User: Which surface of this bacterial chemotaxis protein does the nanobody cover?

Target sequence: MTDENRKIWERISSYAEEALKDIDPQKTQVSVQLDALRPVMNEIAAEKGMSLEDVFILYMDLASEAAVEAEAKFQAEMGEEGQGFSGRANSL

Starting nanobody: QLQLVESGGGLVQAGGSLRLSCTASGSADLMGWFRQGPGKEREFVAVIEINDGNTYYVDSVKGRFTISRDNAKNTLYLQMNSLKSEDTAVYYCAAARLIFGAFDYWGKGTRVTVSS

In silico complex, binder last:
């Protein structure tokens, strides 16, 4: 992940942590969660000359990169194979 | 816990079609497809908001791929038409409960090879 992209991912993620702190995500539709993130995504869209949809797609790409990086660190620390993202996530 | 199992991958000639399926062991509000081609990073392909039916696609597949879901069977589909060699990849099904945590649940992938 590039430095610019990491800043975008951290910016959205930090905003989301505060905006959604009082929400139970398992009881809240994703569309409601997306609406809560609209202010930060609109700011990025304006700054980058992108549509709101393109910012959402960019965030999906960045989140997948973050998930791959976290899996690589997990495998290196634990030495486990076959326990990829689905194994870790399923234990939650 | 949510388990995702992909199927439907295979070898197809350029211009052909394939339909991928992903069976989920439970419900999620956001489900989608990602792919990783040879020597490339995993990339977004398509996503569907389960409750609203809204769909989003990466530009390179718009008009060729269609994401859909059978809510009664918890099964996600990707209809891939007009396949190109650059569509060759392992395709992953993914699901999310939290938008800012992105996709927490991933399948093991199904391989699609598009020959010229």
């Amino acid at each position: 992940m590039t430095d610019e992209n990491r800043k975008i991912w951290e910016r959205i993620s930090s905003y989301a942590e505060e905006a959604l702190k009082d929400i139970d995500p398992q009881k809240t539709q994703v569309s409601v969660q997306l609406d809560a993130l609209r202010p930060v995504m609109n700011e990025i869209a304006a700054e980058k000359g992108m549509s709101l949809e393109d910012v959402f797609i960019l965030y999906m790409d960045l989140a997948s990169e973050a998930a791959v990086e976290a899996e690589a660190k997990f495998q290196a620390e634990m030495g486990e194979e076959g326990q990829g993202f689905s194994g870790r996530a399923n234990s939650l | 816990q949510l388990q995702l199992v992909e199927s439907g991958g295979g070898l197809v000639q350029a211009g052909g079609s394939l339909r991928l399926s992903c069976t989920a062991s439970g419900s999620a509000d956001l489900m989608g497809w990602f792919r990783q081609g040879p020597g490339k990073e995993r990339e977004f392909v398509a996503v569907i908001e389960i409750n609203d039916g809204n769909t989003y696609y990466v530009d390179s597949v718009k008009g060729r791929f269609t994401i859909s879901r059978d809510n009664a069977k918890n099964t996600l589909y990707l209809q891939m038409n007009s396949l190109k060699s650059e569509d060759t990849a392992v395709y992953y099904c993914a699901a999310a409960r939290l938008i800012f945590g992105a996709f927490d649940y991933w399948g093991k992938g199904t391989r699609v090879t598009v020959s010229s």

Model: The site is mostly helical, with a short loop, and mixes nonpolar side chains with polar and acidic ones. Every structure and change in binding here is a computer prediction, with no laboratory measurement behind it. Residues are numbered sequentially along each chain, without an antibody numbering scheme, and swaps are always in the binder.

User: What does valine in place of Ile99 do?

Model: The starting nanobody has no reliable placement on the target, so Ile99 has no known partners. In silico the mutant ties with the parent sequence, meaning the best design so far. Its placement is just as uncertain, and the swap is not kept.

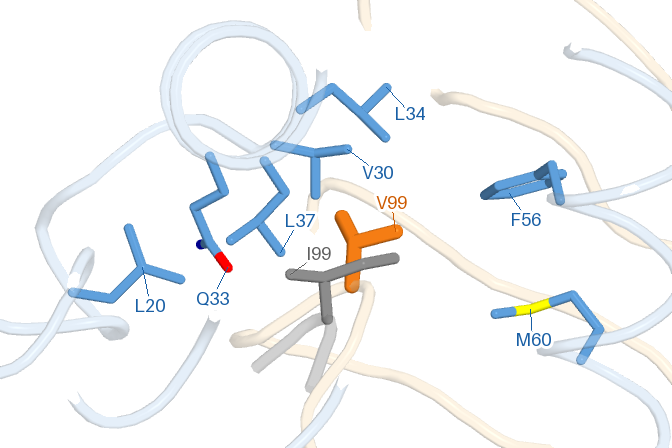
Valine in place of Ile99, with the old side chain gray, the new one orange and target residues, including Val30, Gln33 and Phe56, blue. These views use one predicted model apiece and draw its polar contacts as dashes; a bond that most other predictions lack is treated as absent in the text.

User: And glutamine in place of Leu98, histidine in place of Ile99 and alanine in place of Phe103, together?

Model: None of the old residues has dependable contacts. This mutant underperforms the parent sequence and also lacks a clear pose. Losing so much nonpolar surface may hurt, but no single swap can be blamed.

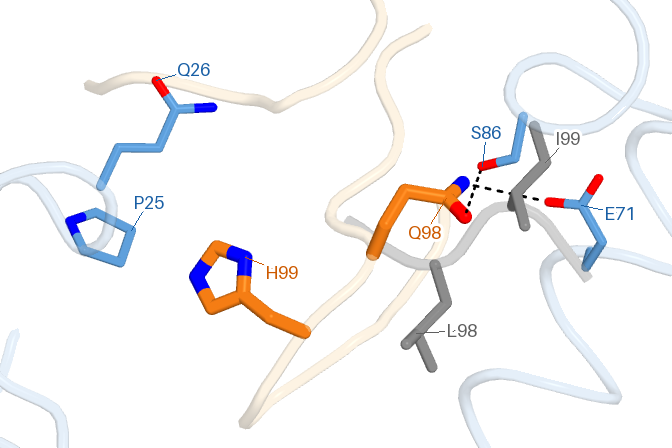
Gln98 and His99 with target Pro25, Gln26 and Glu71, the old binder laid onto the new pose.

User: What about isoleucine in place of Leu30?

Model: Leu30's partners are likewise unknown. The swap underperforms in silico. It only moves a branch closer to the backbone, and there are no trustworthy contacts to explain the loss.

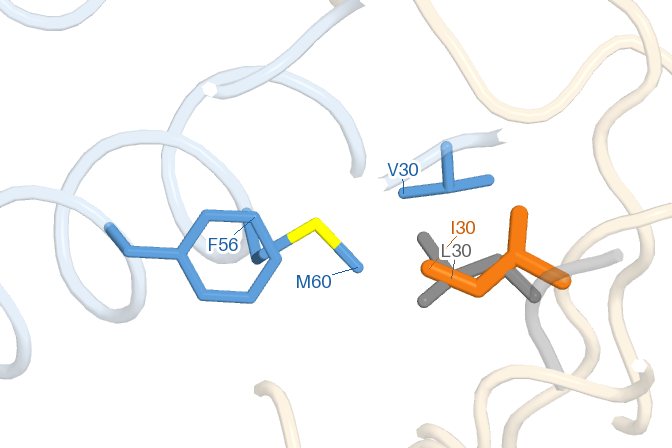
Isoleucine in place of Leu30, with target Val30, Phe56 and Met60.

User: How does histidine in place of Ile99 fare alone?

Model: With Ile99 still unplaced, the mutant comes out level with the parent sequence. Its pose remains unresolved, but the tie suggests that the triple mutant's loss involves the swaps at 98 or 103.

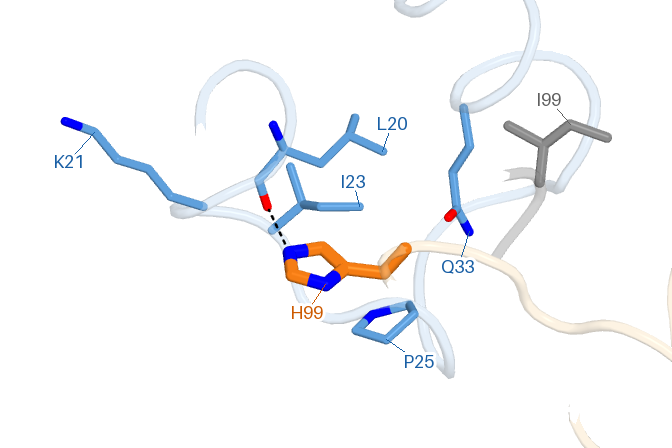
Histidine in place of Ile99 with target Leu20, Pro25 and Gln33, the old binder laid onto the new pose.

User: What happens with tryptophan in place of Phe103?

Model: Phe103 has no assignable contacts. The mutant outperforms in silico and becomes the parent sequence. A credible pose appears, with Trp103 lying against target Met60, Ala63 and Ser64 and hydrogen bonding to the Met60 backbone. The larger ring and its NH, which phenylalanine lacks, probably help anchor the nanobody on this helix.

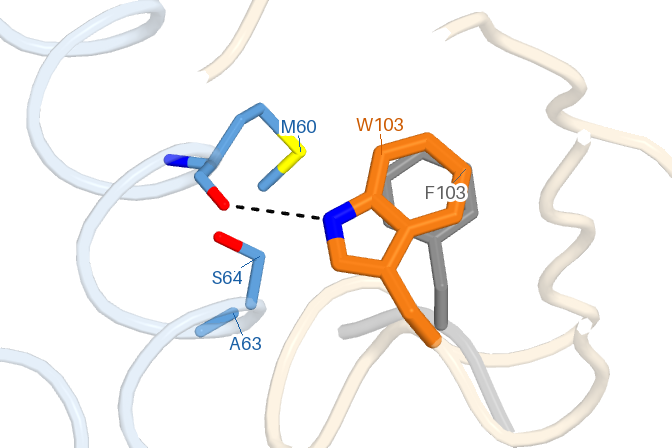
Tryptophan in place of Phe103, with target Met60, Ala63 and Ser64.

User: And lysine in place of Asp104?

Model: Asp104 makes no consistent contact with the target. Predicted binding is essentially unchanged, so aspartate stays. Lysine finds no lasting partner either, which may be why reversing the charge matters so little.

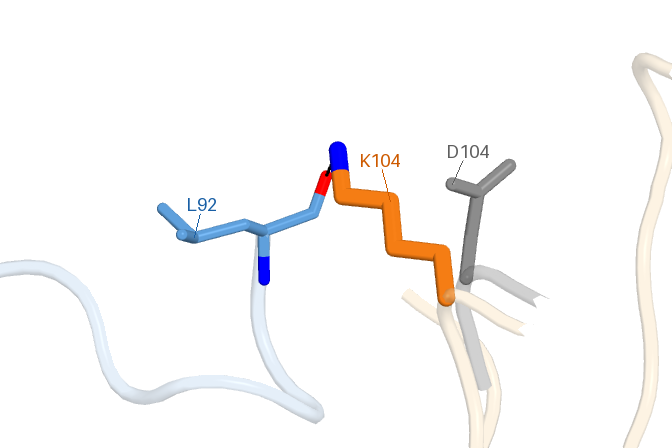
Lysine in place of Asp104, with target Leu92.

User: What does aspartate in place of Leu98 do?

Model: Leu98 rests on target Pro25. The mutant matches the parent sequence and is not adopted. Asp98 still meets Pro25, as binder Phe100 now does, while binder Ile99 trades target Phe56 for Leu20. This loop contact apparently does not require a nonpolar side chain.

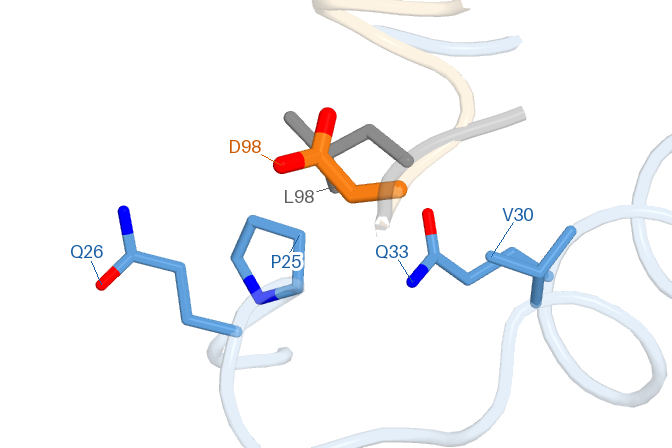
Aspartate in place of Leu98, with target Pro25, Gln26, Val30 and Gln33.

User: How about proline in place of Phe100?

Model: Phe100 sits against target Ala16. In silico, proline underperforms, and the nanobody loses its defined pose. Proline removes the aromatic ring and restricts the backbone, and either could unsettle this binder loop.

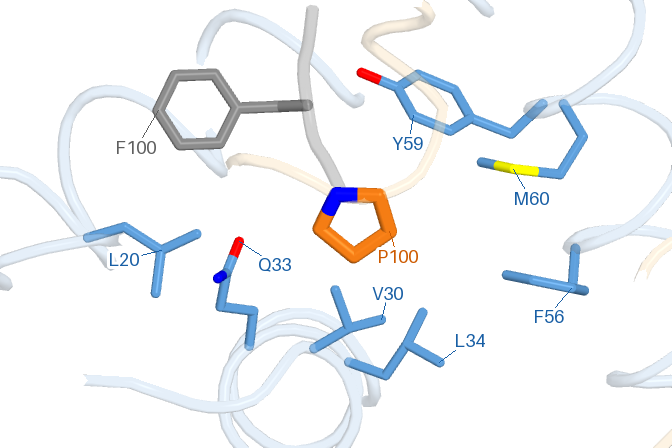
Proline in place of Phe100, laid onto the earlier design's pose, with target Leu20, Gln33 and Tyr59.

User: And tryptophan in place of Phe100?

Model: Compared with phenylalanine on target Ala16, it makes no appreciable difference, so Phe100 stays. Trp100 reaches target Glu17 and Tyr59 as well as Ala16, but binder Ile99 leaves target Phe56. The gain and loss may cancel.

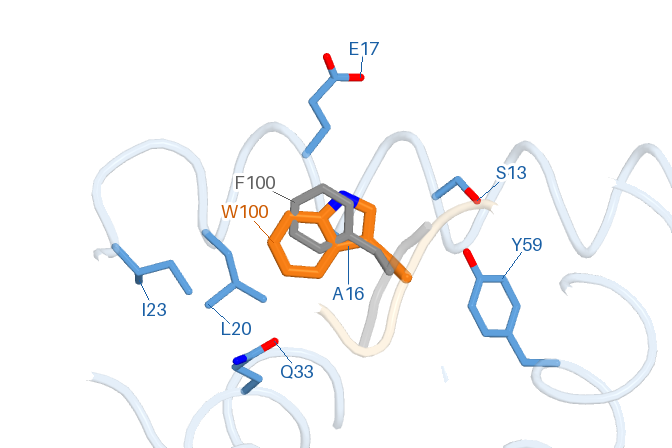
Tryptophan in place of Phe100, with target Ala16, Glu17 and Tyr59.

User: What comes of serine in place of Trp103?

Model: Trp103 covers target Met60, Ala63 and Ser64 and bonds to the Met60 backbone. The mutant underperforms by a wide margin. No dependable pose survives, probably because serine is too small to replace a ring on that helix.

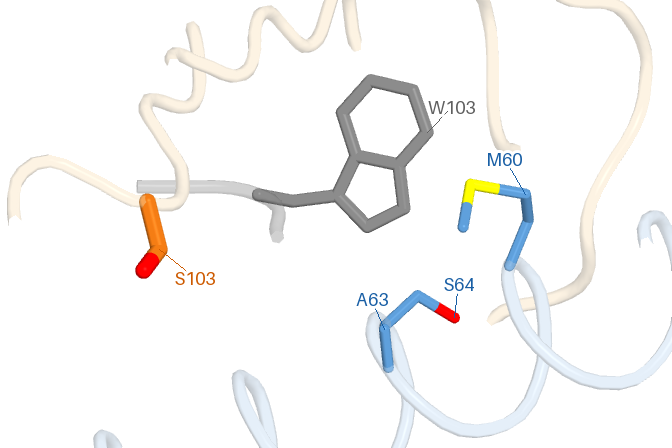
Serine in place of Trp103, laid onto the earlier design's pose, with target Met60, Ala63 and Ser64.

User: What about tryptophan in place of Leu30?

Model: Binder Leu30 touches target Val30. The parent sequence outperforms this mutant, whose placement becomes uncertain. The bulky double ring may not fit the space leucine occupies.

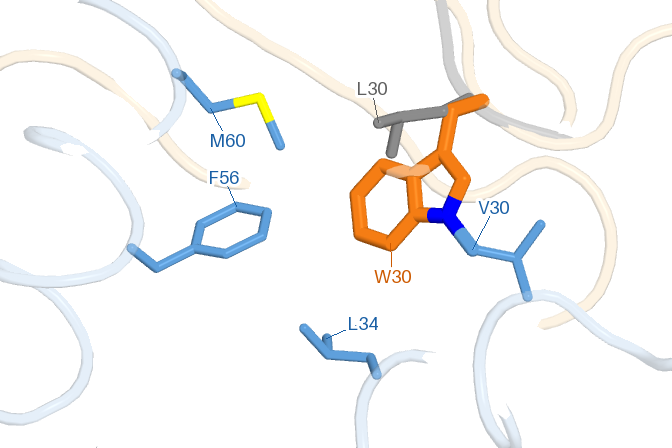
Tryptophan in place of Leu30, with target Val30, Leu34, Phe56 and Met60.

User: And tyrosine in place of Leu30?

Model: The same contact with target Val30 is at stake. Tyrosine also underperforms in silico and leaves no clear pose. Taken with isoleucine and tryptophan, it suggests that leucine's shape matters more here than hydrophobicity alone.

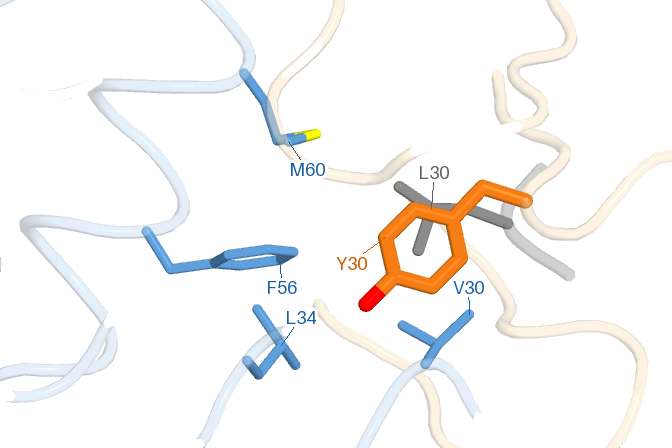
Tyrosine in place of Leu30, with target Val30, Leu34, Phe56 and Met60.

User: Suppose we combine threonine in place of Leu30, tryptophan in place of Phe100 and tyrosine in place of Trp103?

Model: On the target, the old residues meet Val30, Ala16 and the patch around Met60, respectively. The combination underperforms severely and cannot be placed reliably. Since Trp100 is neutral alone, Thr30 and Tyr103 are the likelier causes, though their effects cannot be separated.

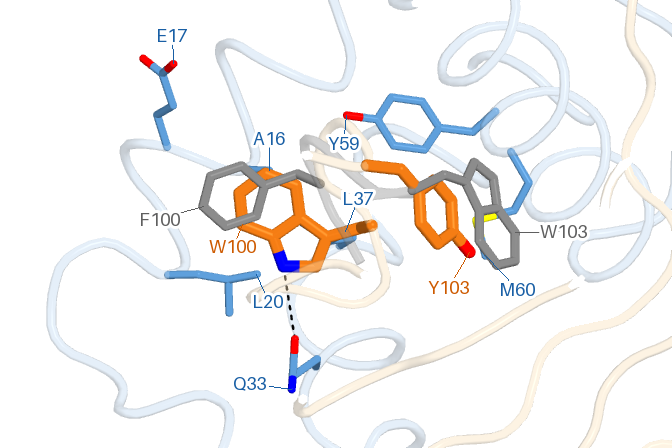
The swaps to Trp100 and Tyr103, with target Ala16, Glu17, Tyr59 and Met60.

User: What about isoleucine in place of Glu49, serine in place of Asn51 and phenylalanine in place of Trp103?

Model: Glu49 only grazes target Ser31 and Leu34, Asn51 rests on target Gln29, and Trp103 holds target Met60, Ala63 and Ser64. This mutant greatly outperforms in silico, and all three swaps enter the parent sequence.

Ile49 now presses on target Val30, and Ser51 keeps target Gln29. Phe103 touches target Met60 and Ala63 without the hydrogen bond. Elsewhere, binder Leu30 gains target Met60, binder Val47 gains target Phe56, and binder Lys62 forms a salt bridge with target Glu53. Replacing a poorly engaged charge with a nonpolar side chain plausibly improves the fit. No swap is isolated, but Phe103 restores the original residue, so the advance over the starting nanobody comes from 49, 51 or both.

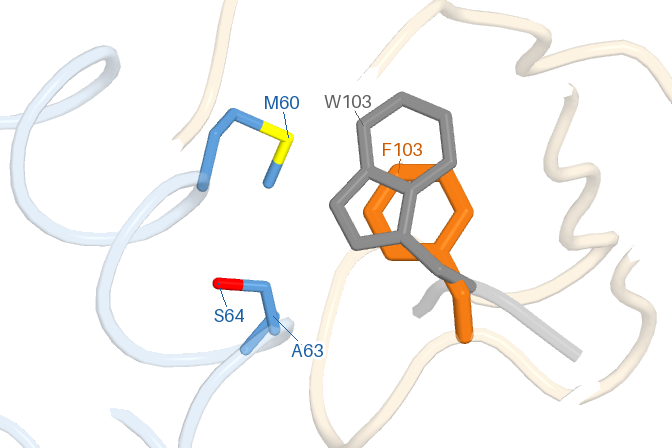
Phenylalanine in place of Trp103, with target Met60, Ala63 and Ser64.

User: How does aspartate in place of Ser51 fare?

Model: Ser51 lies against target Gln29. The result is a draw, and serine stays. Asp51 keeps that contact and hydrogen bonds to target Ser31 and the backbone of Val30 and Ser31, while binder Ile49 and Asp52 also reach Ser31. However, binder Asp29 loses its bond to the target Val30 backbone, and binder Leu30 leaves target Met60. The new interactions seem only to replace old ones.

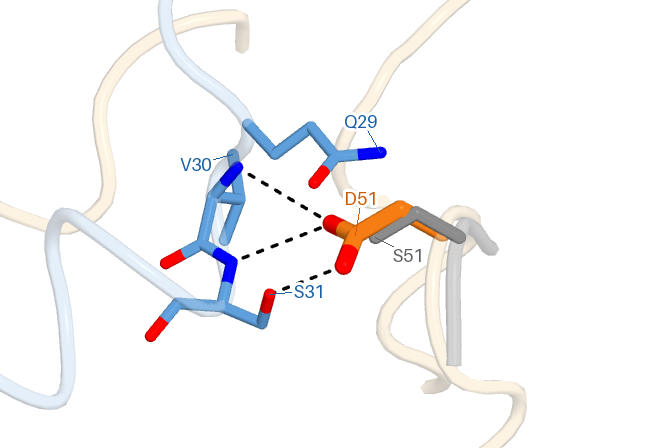
Aspartate in place of Ser51, with target Gln29, Val30 and Ser31.

User: What does valine in place of Ile99 do in this parent sequence?

Model: Here Ile99 nestles among target Val30, Gln33, Leu37 and Phe56, its backbone hydrogen bonded to Gln33. Valine outperforms it in silico and is carried forward. Val99 retains the bond and exchanges target Leu37 for Leu34, keeping the other partners. The shorter side chain may sit more comfortably. The same swap is neutral in the starting nanobody, so its benefit seems to depend on the surrounding interface.

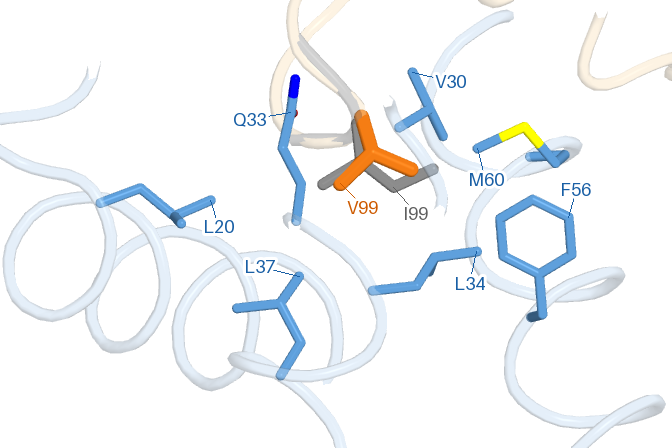
Valine in place of Ile99, with target Val30, Gln33, Leu34, Leu37 and Phe56.

User: And isoleucine in place of Leu30 in this parent sequence?

Model: Leu30 now spans target Val30 and Met60. The mutant underperforms heavily, and its pose is no longer credible. Branching next to the backbone may distort the binder loop or keep the side chain from reaching both partners.

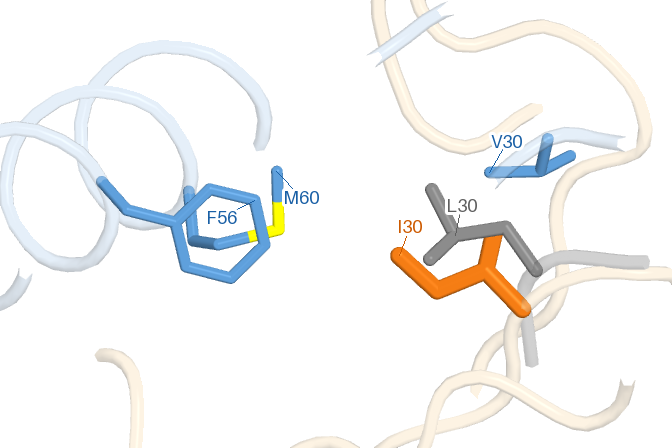
Isoleucine in place of Leu30, with target Val30, Phe56 and Met60.

User: What about aspartate in place of Ser51, with Val99 present?

Model: Ser51 still touches target Gln29. This time the swap underperforms in silico. Asp51 keeps Gln29 and bonds to target Ser31 and its backbone. Binder Ile49 and Asp52 gain Ser31 too, and binder Val47 gains target Met60. Once again, binder Asp29 loses its hydrogen bond and Leu30 loses target Met60. Unlike before, binder Arg97 leaves target Pro25 and Asp51 makes no bond to target Val30, which might tip the balance.

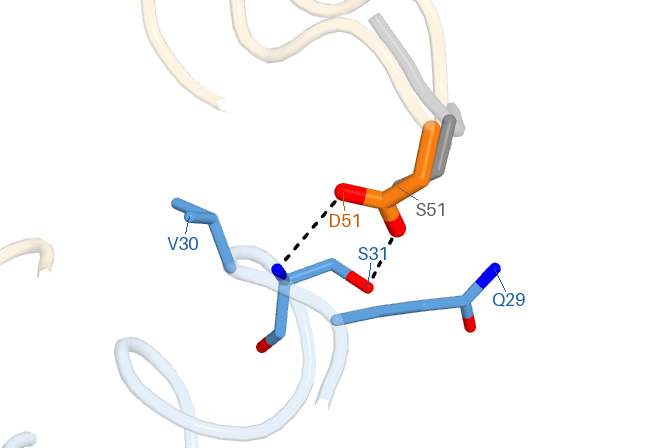
Aspartate in place of Ser51, with target Gln29, Val30 and Ser31.

User: And glycine in place of Asp29, leucine in place of Phe100 and tryptophan in place of Phe103?

Model: Asp29 touches target Val30 and bonds to its backbone. Phe100 covers target Ala16, Glu17, Leu20 and Tyr59, and Phe103 meets target Met60 and Ala63. Together the swaps underperform the parent sequence.

Gly29 only brushes target Val30. Leu100 gains target Ser13 but gives up Leu20 and Tyr59, while Trp103 recovers target Ser64 and the Met60 backbone bond. Binder Ser51 bonds to target Ser31 and Val99 reaches target Tyr59, but binder Leu30, Arg42 and Arg97 lose target Met60, Val68 and Pro25, respectively. The losses seem to outweigh the gains, though no one swap can be held responsible.

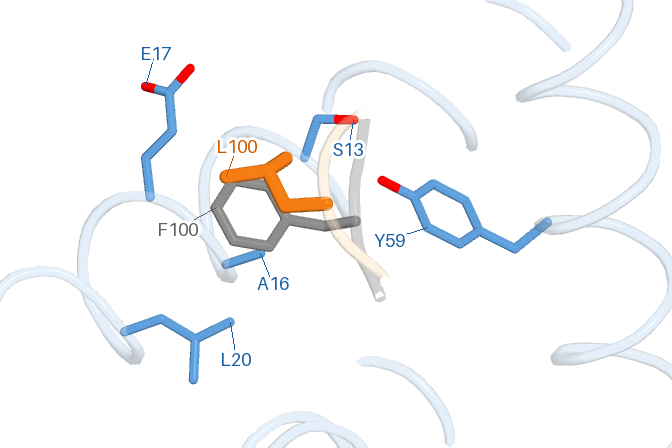
Leucine in place of Phe100, with target Ser13, Ala16, Glu17, Leu20 and Tyr59.

User: Which design comes out best overall?

Model: The best carries isoleucine in place of Glu49, serine in place of Asn51 and valine in place of Ile99. It far outperforms the starting nanobody in silico, and its interface is predicted with confidence.

Final sequence: QLQLVESGGGLVQAGGSLRLSCTASGSADLMGWFRQGPGKEREFVAVIIISDGNTYYVDSVKGRFTISRDNAKNTLYLQMNSLKSEDTAVYYCAAARLVFGAFDYWGKGTRVTVSS

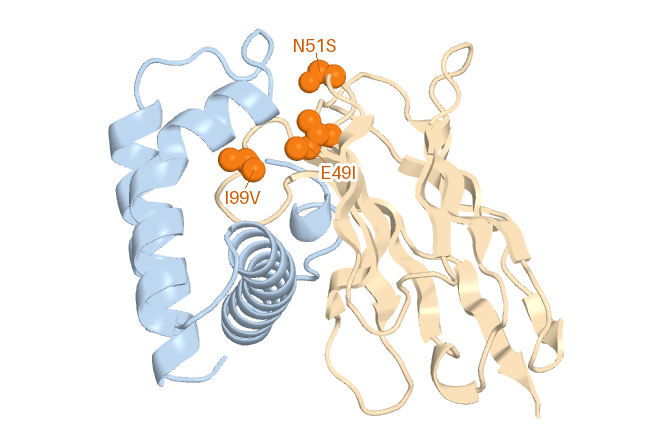
The whole final complex, with the target pale blue, the binder pale orange and side chains that differ from the start as orange spheres.

User: So what does this target want from a binder?

Model: The predictions favor closely fitted nonpolar side chains around target Val30, Phe56 and Met60. On the binder, that means leucine at 30, valine at 99 and isoleucine at 49, the last assessed only alongside serine at 51. They also favor aromatic rings at 100, against target Ala16 and Tyr59, and at 103, against target Met60 and Ala63. Phenylalanine serves at both, although tryptophan at 103 helps the starting nanobody.

Polar contacts surround this core in the model. Binder Asp29 bonds to the target Val30 backbone, the backbones of binder Arg97 and Val99 bond to target Gln33, and binder Lys62 pairs with target Glu53, though none of these bonds is tested alone. Binder positions 98 and 104 tolerate the charge swaps tried.

The predictions argue against isoleucine or large rings at 30, proline at 100 and serine at 103. They also give no reward to aspartate at 51, whose added hydrogen bonds come with the loss of existing contacts.